The target is a sulfotransferase family protein from Glycomyces, and the binder is a 123-residue nanobody.

Target sequence: MRVFVLSTGRCGSVTFSTACGYLSNFSAGHESRYKLVGDERFAFPDEHIEVDNRLTWFLGRLAREYDGTEVLYVHLRRDPEAVAQSFLRRWGGPQKASIIRAYAHGMLQRGAEWPEERRIEVCRDYVETVNTNIEAFIARRPSMTIWLDQAADRFPLFLDRIGAEGDLEAAVGEFQTVHNASV

Starting nanobody: QVQLVESGGGLVQPGGSLRLSCAASGRTFDEYFINWVRQPPGKGLEWVSGILPDGDEDVYADSVEGRFTIIRDNDKKMVYLQMTSLKTEDTAVYYCAKDRLLNPERVLGSISEGQGTQVTVSS

In silico complex, binder last:
Amino acid sequence: MRVFVLSTGRCGSVTFSTACGYLSNFSAGHESRYKLVGDERFAFPDEHIEVDNRLTWFLGRLAREYDGTEVLYVHLRRDPEAVAQSFLRRWGGPQKASIIRAYAHGMLQRGAEWPEERRIEVCRDYVETVNTNIEAFIARRPSMTIWLDQAADRFPLFLDRIGAEGDLEAAVGEFQTVHNASV
Amino acid sequence: QVQLVESGGGLVQPGGSLRLSCAASGRTFDEYFINWVRQPPGKGLEWVSGILPDGDEDVYADSVEGRFTIIRDNDKKMVYLQMTSLKTEDTAVYYCAKDRLLNPERVLGSISEGQGTQVTVSS
Repeated sequence: MRVFVLSTGRCGSVTFSTACGYLSNFSAGHESRYKLVGDERFAFPDEHIEVDNRLTWFLGRLAREYDGTEVLYVHLRRDPEAVAQSFLRRWGGPQKASIIRAYAHGMLQRGAEWPEERRIEVCRDYVETVNTNIEAFIARRPSMTIWLDQAADRFPLFLDRIGAEGDLEAAVGEFQTVHNASV
Repeated sequence: QVQLVESGGGLVQPGGSLRLSCAASGRTFDEYFINWVRQPPGKGLEWVSGILPDGDEDVYADSVEGRFTIIRDNDKKMVYLQMTSLKTEDTAVYYCAKDRLLNPERVLGSISEGQGTQVTVSS
């Protein structure tokens, strides 16, 4: 079985992948193939959990590769306004990697920098666009939606659904300690 | 193989700021989570912060949240820990460490061989 955890980003993806690192019958990756191009980008091992918000730009490639196989898609969600505000803070922050700036200037094709007062509109548009695309993709596929504010209760149900083995107490325990800087 | 070297420690007053550097060598630096870990005087190792291989997500221990910022520059093969509002309890030897996933317990086990950089917060 392969599991793909899809999100906008800023939805607790690091917590989710860290928790999956305690499993003994699945390997876990977080953006583990982000540098690869072509078919290798999508050549994930069997018995693997991949947490990668960038896969939302490659949903058709996931469908081509894994439709009809044993696969589960997890939609990791958070309050959309909280996510948008988190991306707004990251936009002005010191981090060099920024999917929100790639969206704002690559997908929306703006040569000049977005005015600071309009950046929240771009962040909201990004969040709506990505969540809508994930929802459309998983609507007819094996899937589970997990809201971050319910993750402590929902993550054990995810573990049961995939038949997870390992240090399950440690895995669940990750969701009782919030370490995400996106607050 | 990826090798990590810490620097930028020093003596600073409470409320002050300091930036630690972690310089990497090797071709696969951008495949690893990078962590900052510290050892206070007479205490065990404690995890401080971690950052994804591409820098897309950063996470913090509760004791440093809002005061410390982890920053990654894969082109320069550098990770930084920007520390602000420093407290006397931040006095420690600071280490950077790599892992393929964020696992504080495993990272803490691997740090015992590093050199680290001393941070002293004192009046």

The site on the target includes helix residues such as Val14, Thr18, Arg54, Arg90 and Glu174, a strand from Ala28 to His30, and loops bearing Arg10, Glu31, Tyr34, Lys35 and Pro94 to Ala97. Numbering runs sequentially along each chain and follows no antibody scheme. All structures and binding effects here are computed, not measured.

Each round tests one replacement in the incumbent, the best design so far. The first incumbent is the starting nanobody, which cannot be placed reliably on the target.

## Round 1: Position 30

Does changing the binder's aspartate 30 to glutamate raise binding?

Result: It doesn't; it lowers predicted binding. Glutamate keeps the negative charge and extends it by one carbon. Neither version settles into a dependable position on the target, so no contact explains the loss. Asp30 stays.

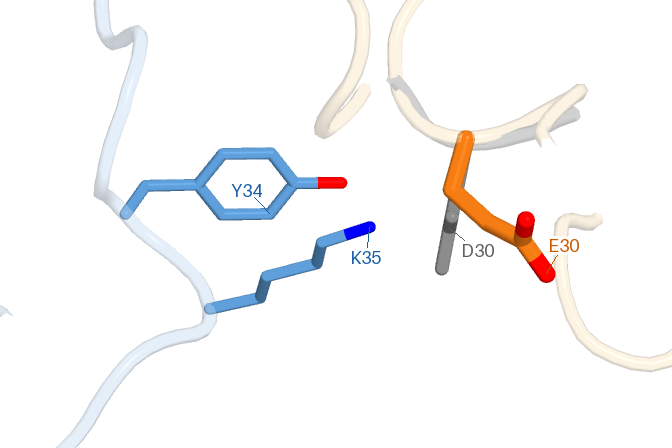
Aspartate 30 to glutamate, with the old side chain in gray, the new one in orange, and target Tyr34 and Lys35 in blue. Dashes in these pictures mark polar contacts in a single prediction; some don't hold up in repeat predictions, and the text doesn't count them.

## Round 2: Position 104

Would proline 104 to arginine leave the nanobody binding any differently from the incumbent?

Result: No, essentially no differently, by prediction. A rigid ring gives way to a long, positive side chain, but the binding geometry remains uncertain. The incumbent is unchanged.

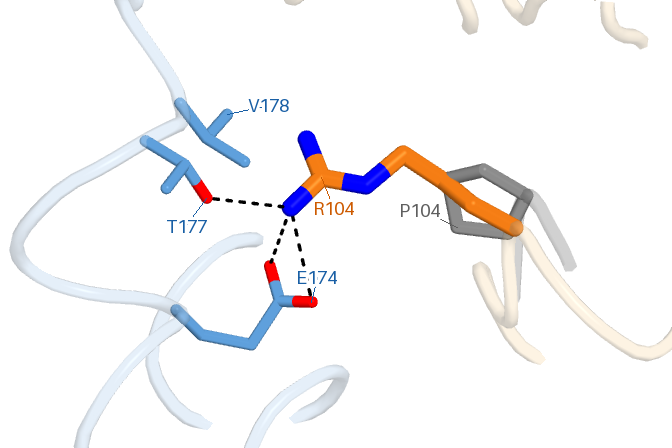
Proline 104 to arginine, with target Glu174, Thr177 and Val178.

## Round 3: Position 53

Is proline 53 to asparagine likely to harm binding?

Result: Yes, it is predicted to be harmful. Proline restricts the backbone and may help shape the nanobody's second binding loop, though there is no trustworthy complex to check this against. Pro53 stays.

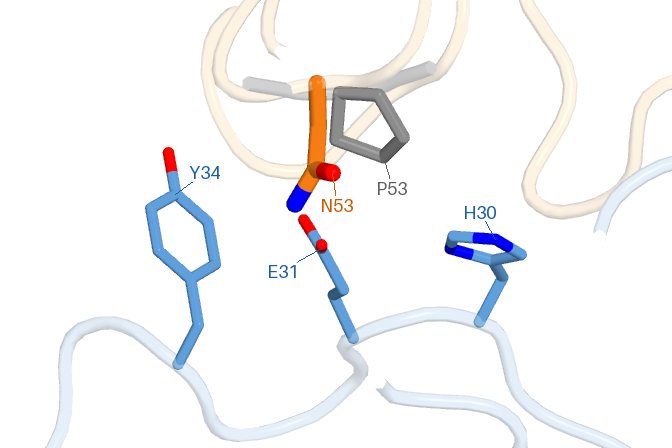
Proline 53 to asparagine, with target His30, Glu31 and Tyr34.

## Round 4: Position 57

Which word fits binding after glutamate 57 to glycine: stronger or weaker?

Result: Weaker, as modelled. Glycine removes an acidic side chain and loosens the backbone. Either could matter, but neither design is placed firmly enough to tell. Glu57 stays.

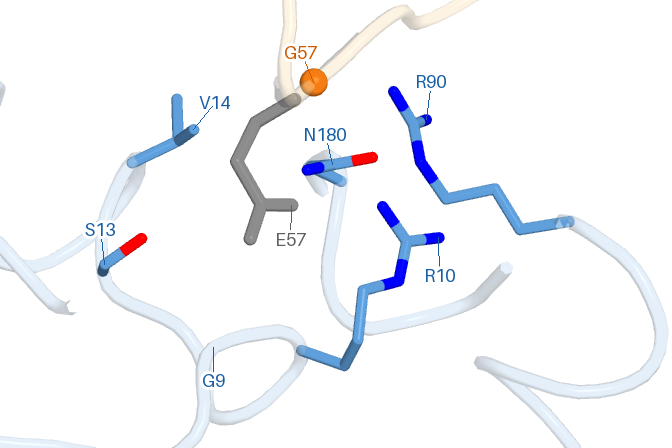
Glutamate 57 to glycine, with target residues including Arg10, Val14 and Arg90.

## Round 5: Position 30

What would you expect aspartate 30 to glutamine to do to binding strength, if anything?

Result: The prediction is that it weakens binding. Contacts again cannot be assigned. Since charged glutamate and neutral glutamine both fall behind, aspartate's shorter length may be what suits this position, and it is retained.

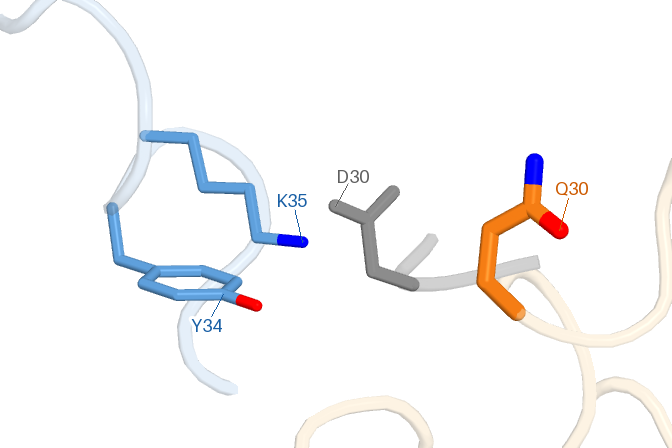
Aspartate 30 to glutamine, with target Tyr34 and Lys35.

## Round 6: Position 28

Say whether threonine 28 to serine raises binding.

Result: It doesn't; predicted binding is flat. This replacement in the first binding loop keeps a hydroxyl and drops a methyl group. How the nanobody sits on the target is still unresolved, and Thr28 stays.

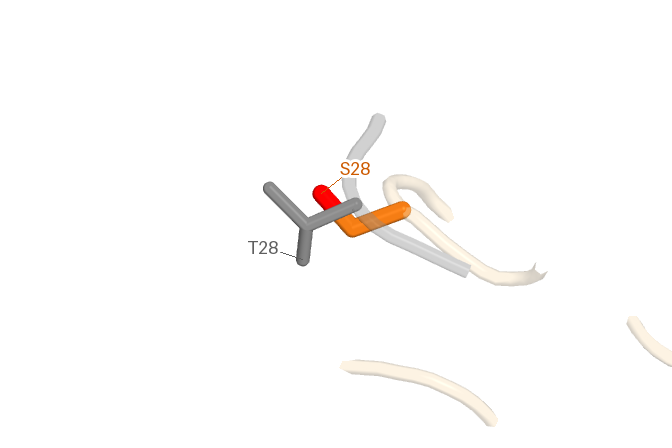
Threonine 28 to serine, with no target residue near enough to be drawn.

## Round 7: Position 54

Would aspartate 54 to serine leave the nanobody binding any differently from the incumbent?

Result: Yes, it is predicted to bind far more strongly. The aspartate version has no reliable placement, whereas the serine version takes up a defined one. Binder Ser54, in the second binding loop, hydrogen bonds to target Glu31 and rests against target Tyr34.

An aspartate here would put one negative charge beside another. Serine plausibly removes that repulsion while offering a hydroxyl to the target's carboxylate. This variant becomes the incumbent.

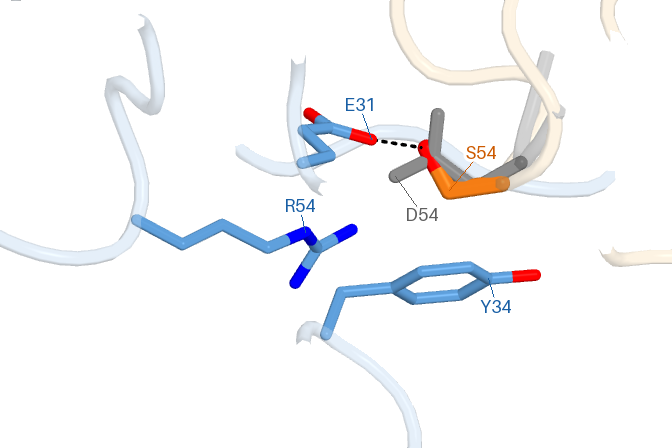
Aspartate 54 to serine, with target Glu31, Tyr34 and Arg54.

## Round 8: Position 104

With Ser54 in the binder, is proline 104 to arginine likely to harm binding?

Result: No, it is predicted to be beneficial. Pro104, in the third binding loop, makes no lasting contact with the target, while Arg104 forms a salt bridge with target Glu174.

The same replacement is neutral in round 2, which suggests that the charge pair pays off only once the rest of the nanobody is seated. Arg104 is carried forward.

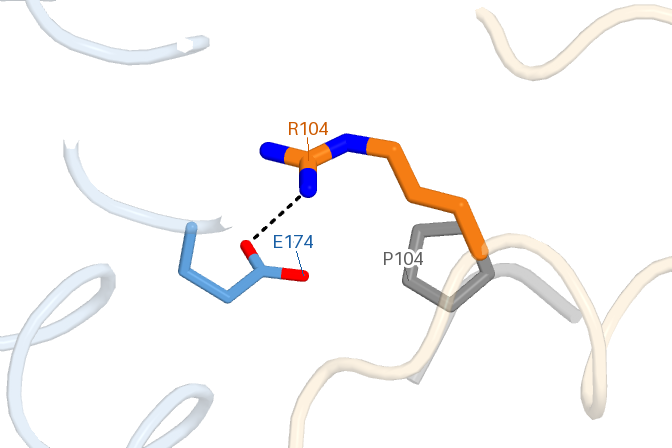
Proline 104 to arginine, with target Glu174.

## Round 9: Position 52

Pick the word for binding after leucine 52 to serine: stronger or weaker?

Result: Stronger, by prediction. Leu52 lies against target His30 and Glu31. Ser52 instead hydrogen bonds to that glutamate, and the backbone of binder Ser54 gains a bond to it too. Binder Asp56 loses its backbone hydrogen bond to target Arg90, and binder Glu57 its packing against target Arg10.

A small hydroxyl group seems a better neighbor for the target's carboxylate than a bulky hydrocarbon, enough to outweigh those losses. Ser52 joins the incumbent.

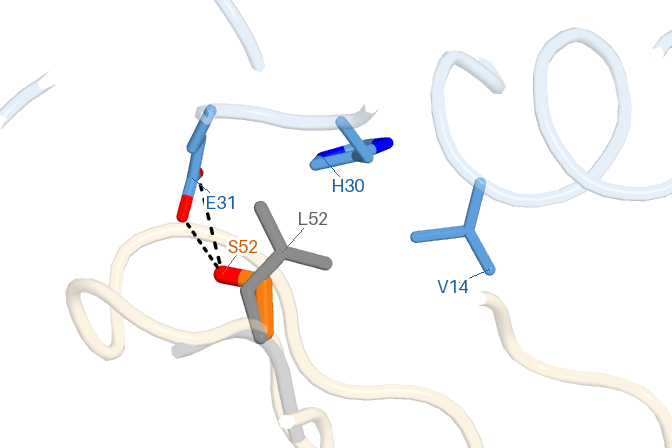
Leucine 52 to serine, with target Val14, His30 and Glu31.

## Round 10: Position 57

What effect, if any, would you expect glutamate 57 to lysine to have on binding?

Result: It is expected to weaken binding greatly. Both side chains touch target Val14 and hydrogen bond to target Asn53. Lysine gives up the hydrogen bond to the backbone of target Arg10, while gaining contact with target His30 and a salt bridge with target Glu31.

Elsewhere, binder Asp56 regains its bond to target Arg90 and binder Leu101 meets target Ser17. However, the salt bridges from binder Asp58 to target Arg10 and from binder Arg104 to target Glu174 disappear, as does the contact of binder Val59 with target Val14. Reversing the charge appears to unsettle the wider interface. Glu57 stays.

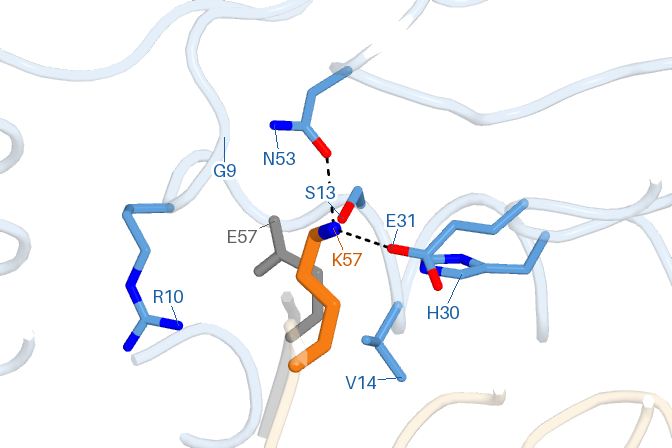
Glutamate 57 to lysine, with target residues including Arg10, Val14, His30, Glu31 and Asn53.

## Round 11: Position 33

Does phenylalanine 33 to aspartate raise binding?

Result: It doesn't; computed binding falls. The binder's Phe33 ring covers target Val14 and His30. Aspartate still touches the histidine and adds a hydrogen bond to it, but leaves the valine.

Some new packing appears elsewhere, while the binder's own Glu31 loses its salt bridge with target Lys35 and binder Gly55 loses its backbone bond to target Arg90. A short, charged group is probably a poor substitute for a ring beside nonpolar valine. Phe33 stays.

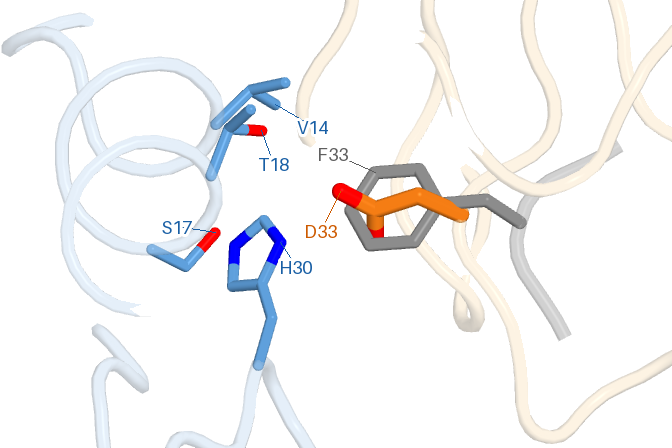
Phenylalanine 33 to aspartate, with target Val14, Ser17, Thr18 and His30.

## Round 12: Position 54

Would serine 54 to threonine make the nanobody bind any differently from the incumbent?

Result: No, modelled binding is essentially the same. Threonine preserves the side-chain and backbone hydrogen bonds to target Glu31 and the contact with target Tyr34, and adds packing against target Glu31 and Arg54. Binder Asn103 gains a hydrogen bond to target Tyr22, while binder Pro53 loses its backbone bond to target Tyr34.

The shared neutral hydroxyl seems to matter more than the extra methyl group. The incumbent keeps Ser54.

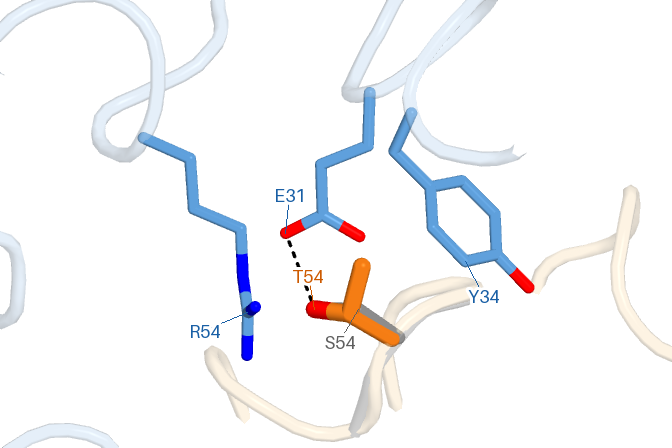
Serine 54 to threonine, with target Glu31, Tyr34 and Arg54.

## Round 13: Position 55

Is glycine 55 to glutamate likely to harm binding?

Result: Yes, it is predicted to be very harmful. Glutamate keeps glycine's backbone hydrogen bond to target Arg90, adds bonds to the backbone of target Lys96 and Ala97, and leans against that alanine.

These contacts do not explain the drop. The loop may need a backbone shape that glycine adopts easily, or may tolerate no further acid beside binder Asp56, Glu57 and Asp58. Gly55 stays.

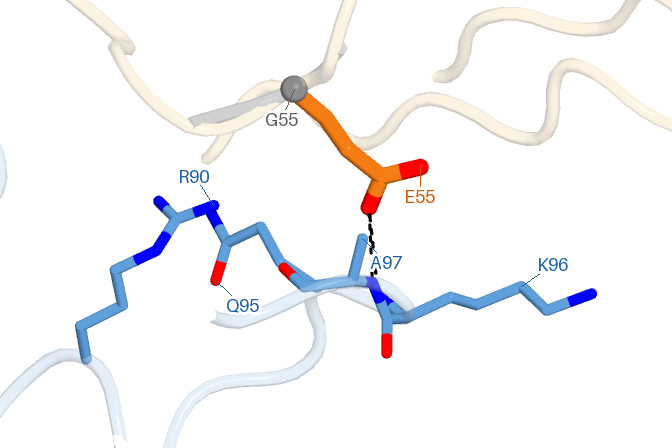
Glycine 55 to glutamate, with target Arg90, Gln95, Lys96 and Ala97.

## Round 14: Position 102

Is binding after leucine 102 to tyrosine stronger or weaker?

Result: Much weaker, as computed. Leu102, in the third binding loop, sits against target Val14 and makes a backbone hydrogen bond to target Thr18. Tyrosine keeps both and adds packing against the threonine, while binder Glu57 comes against target Gly9.

No lost contact accounts for the outcome. One possibility is that the larger ring and its polar tip fit poorly against this helix. Leu102 stays.

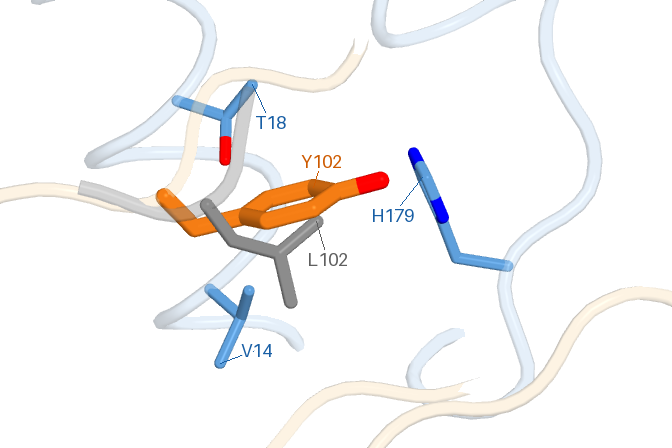
Leucine 102 to tyrosine, with target Val14, Thr18 and His179.

## Round 15: Position 33

What would you expect phenylalanine 33 to leucine to do to binding, if anything?

Result: It is predicted to weaken it. Leucine touches target Val14 and His30, as phenylalanine does, and binder Ser52 and Pro53 gain packing nearby. Lost are the salt bridge from binder Glu31 to target Lys35, the contact of binder Glu57 with target Val14, and the backbone bond from binder Ile70 to target Gln95.

Since aspartate and leucine both fall short, nonpolar character alone seems insufficient, and the ring's size and shape may help position its neighbors. Phe33 stays.

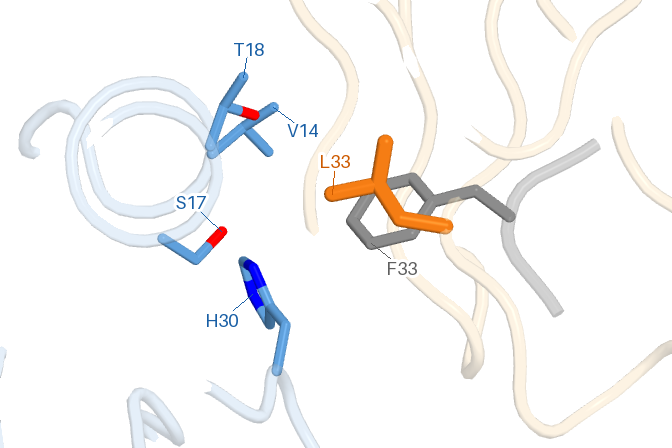
Phenylalanine 33 to leucine, with target Val14, Ser17, Thr18 and His30.

## What this target wants

The best design overall is the incumbent from round 9, combining leucine 52 to serine, aspartate 54 to serine and proline 104 to arginine. It has a confidently modelled interface and is predicted to bind far better than the start.

Final nanobody: QVQLVESGGGLVQPGGSLRLSCAASGRTFDEYFINWVRQPPGKGLEWVSGISPSGDEDVYADSVEGRFTIIRDNDKKMVYLQMTSLKTEDTAVYYCAKDRLLNRERVLGSISEGQGTQVTVSS

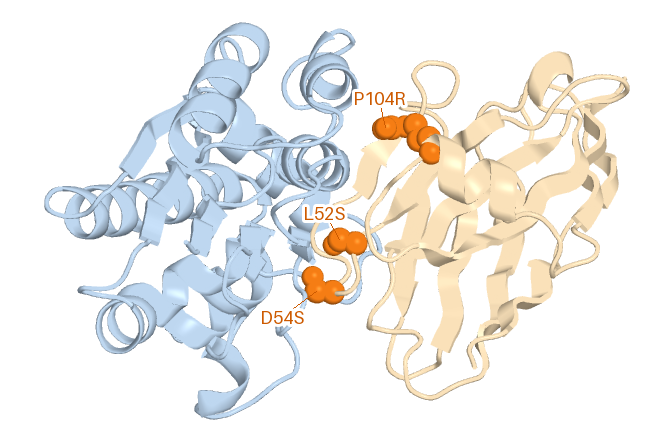
The whole final complex, with the target in pale blue, the binder in pale orange, and side chains that differ from the start as orange spheres.

The predictions favor small hydroxyl side chains facing target Glu31: serine at binder position 52, and serine or threonine at 54. Around them they favor keeping Pro53, Gly55 and Glu57. Against target Val14, they prefer phenylalanine at binder position 33 and leucine at 102.

Complementary charges complete the modelled interface. Binder Arg104 pairs with target Glu174, and binder Asp30 with target Lys35. Binder Asp56 pairs with target Arg54, and binder Asp58 with target Arg10 and Arg90, although no replacement tests these two acids.

In the binder, the predictions argue against aspartate at 54, leucine at 52, asparagine at 53, longer side chains at 30, glycine at 57 and loss of the ring at 33. They also weigh heavily against lysine at 57, glutamate at 55 and tyrosine at 102, even though each of those makes new contacts.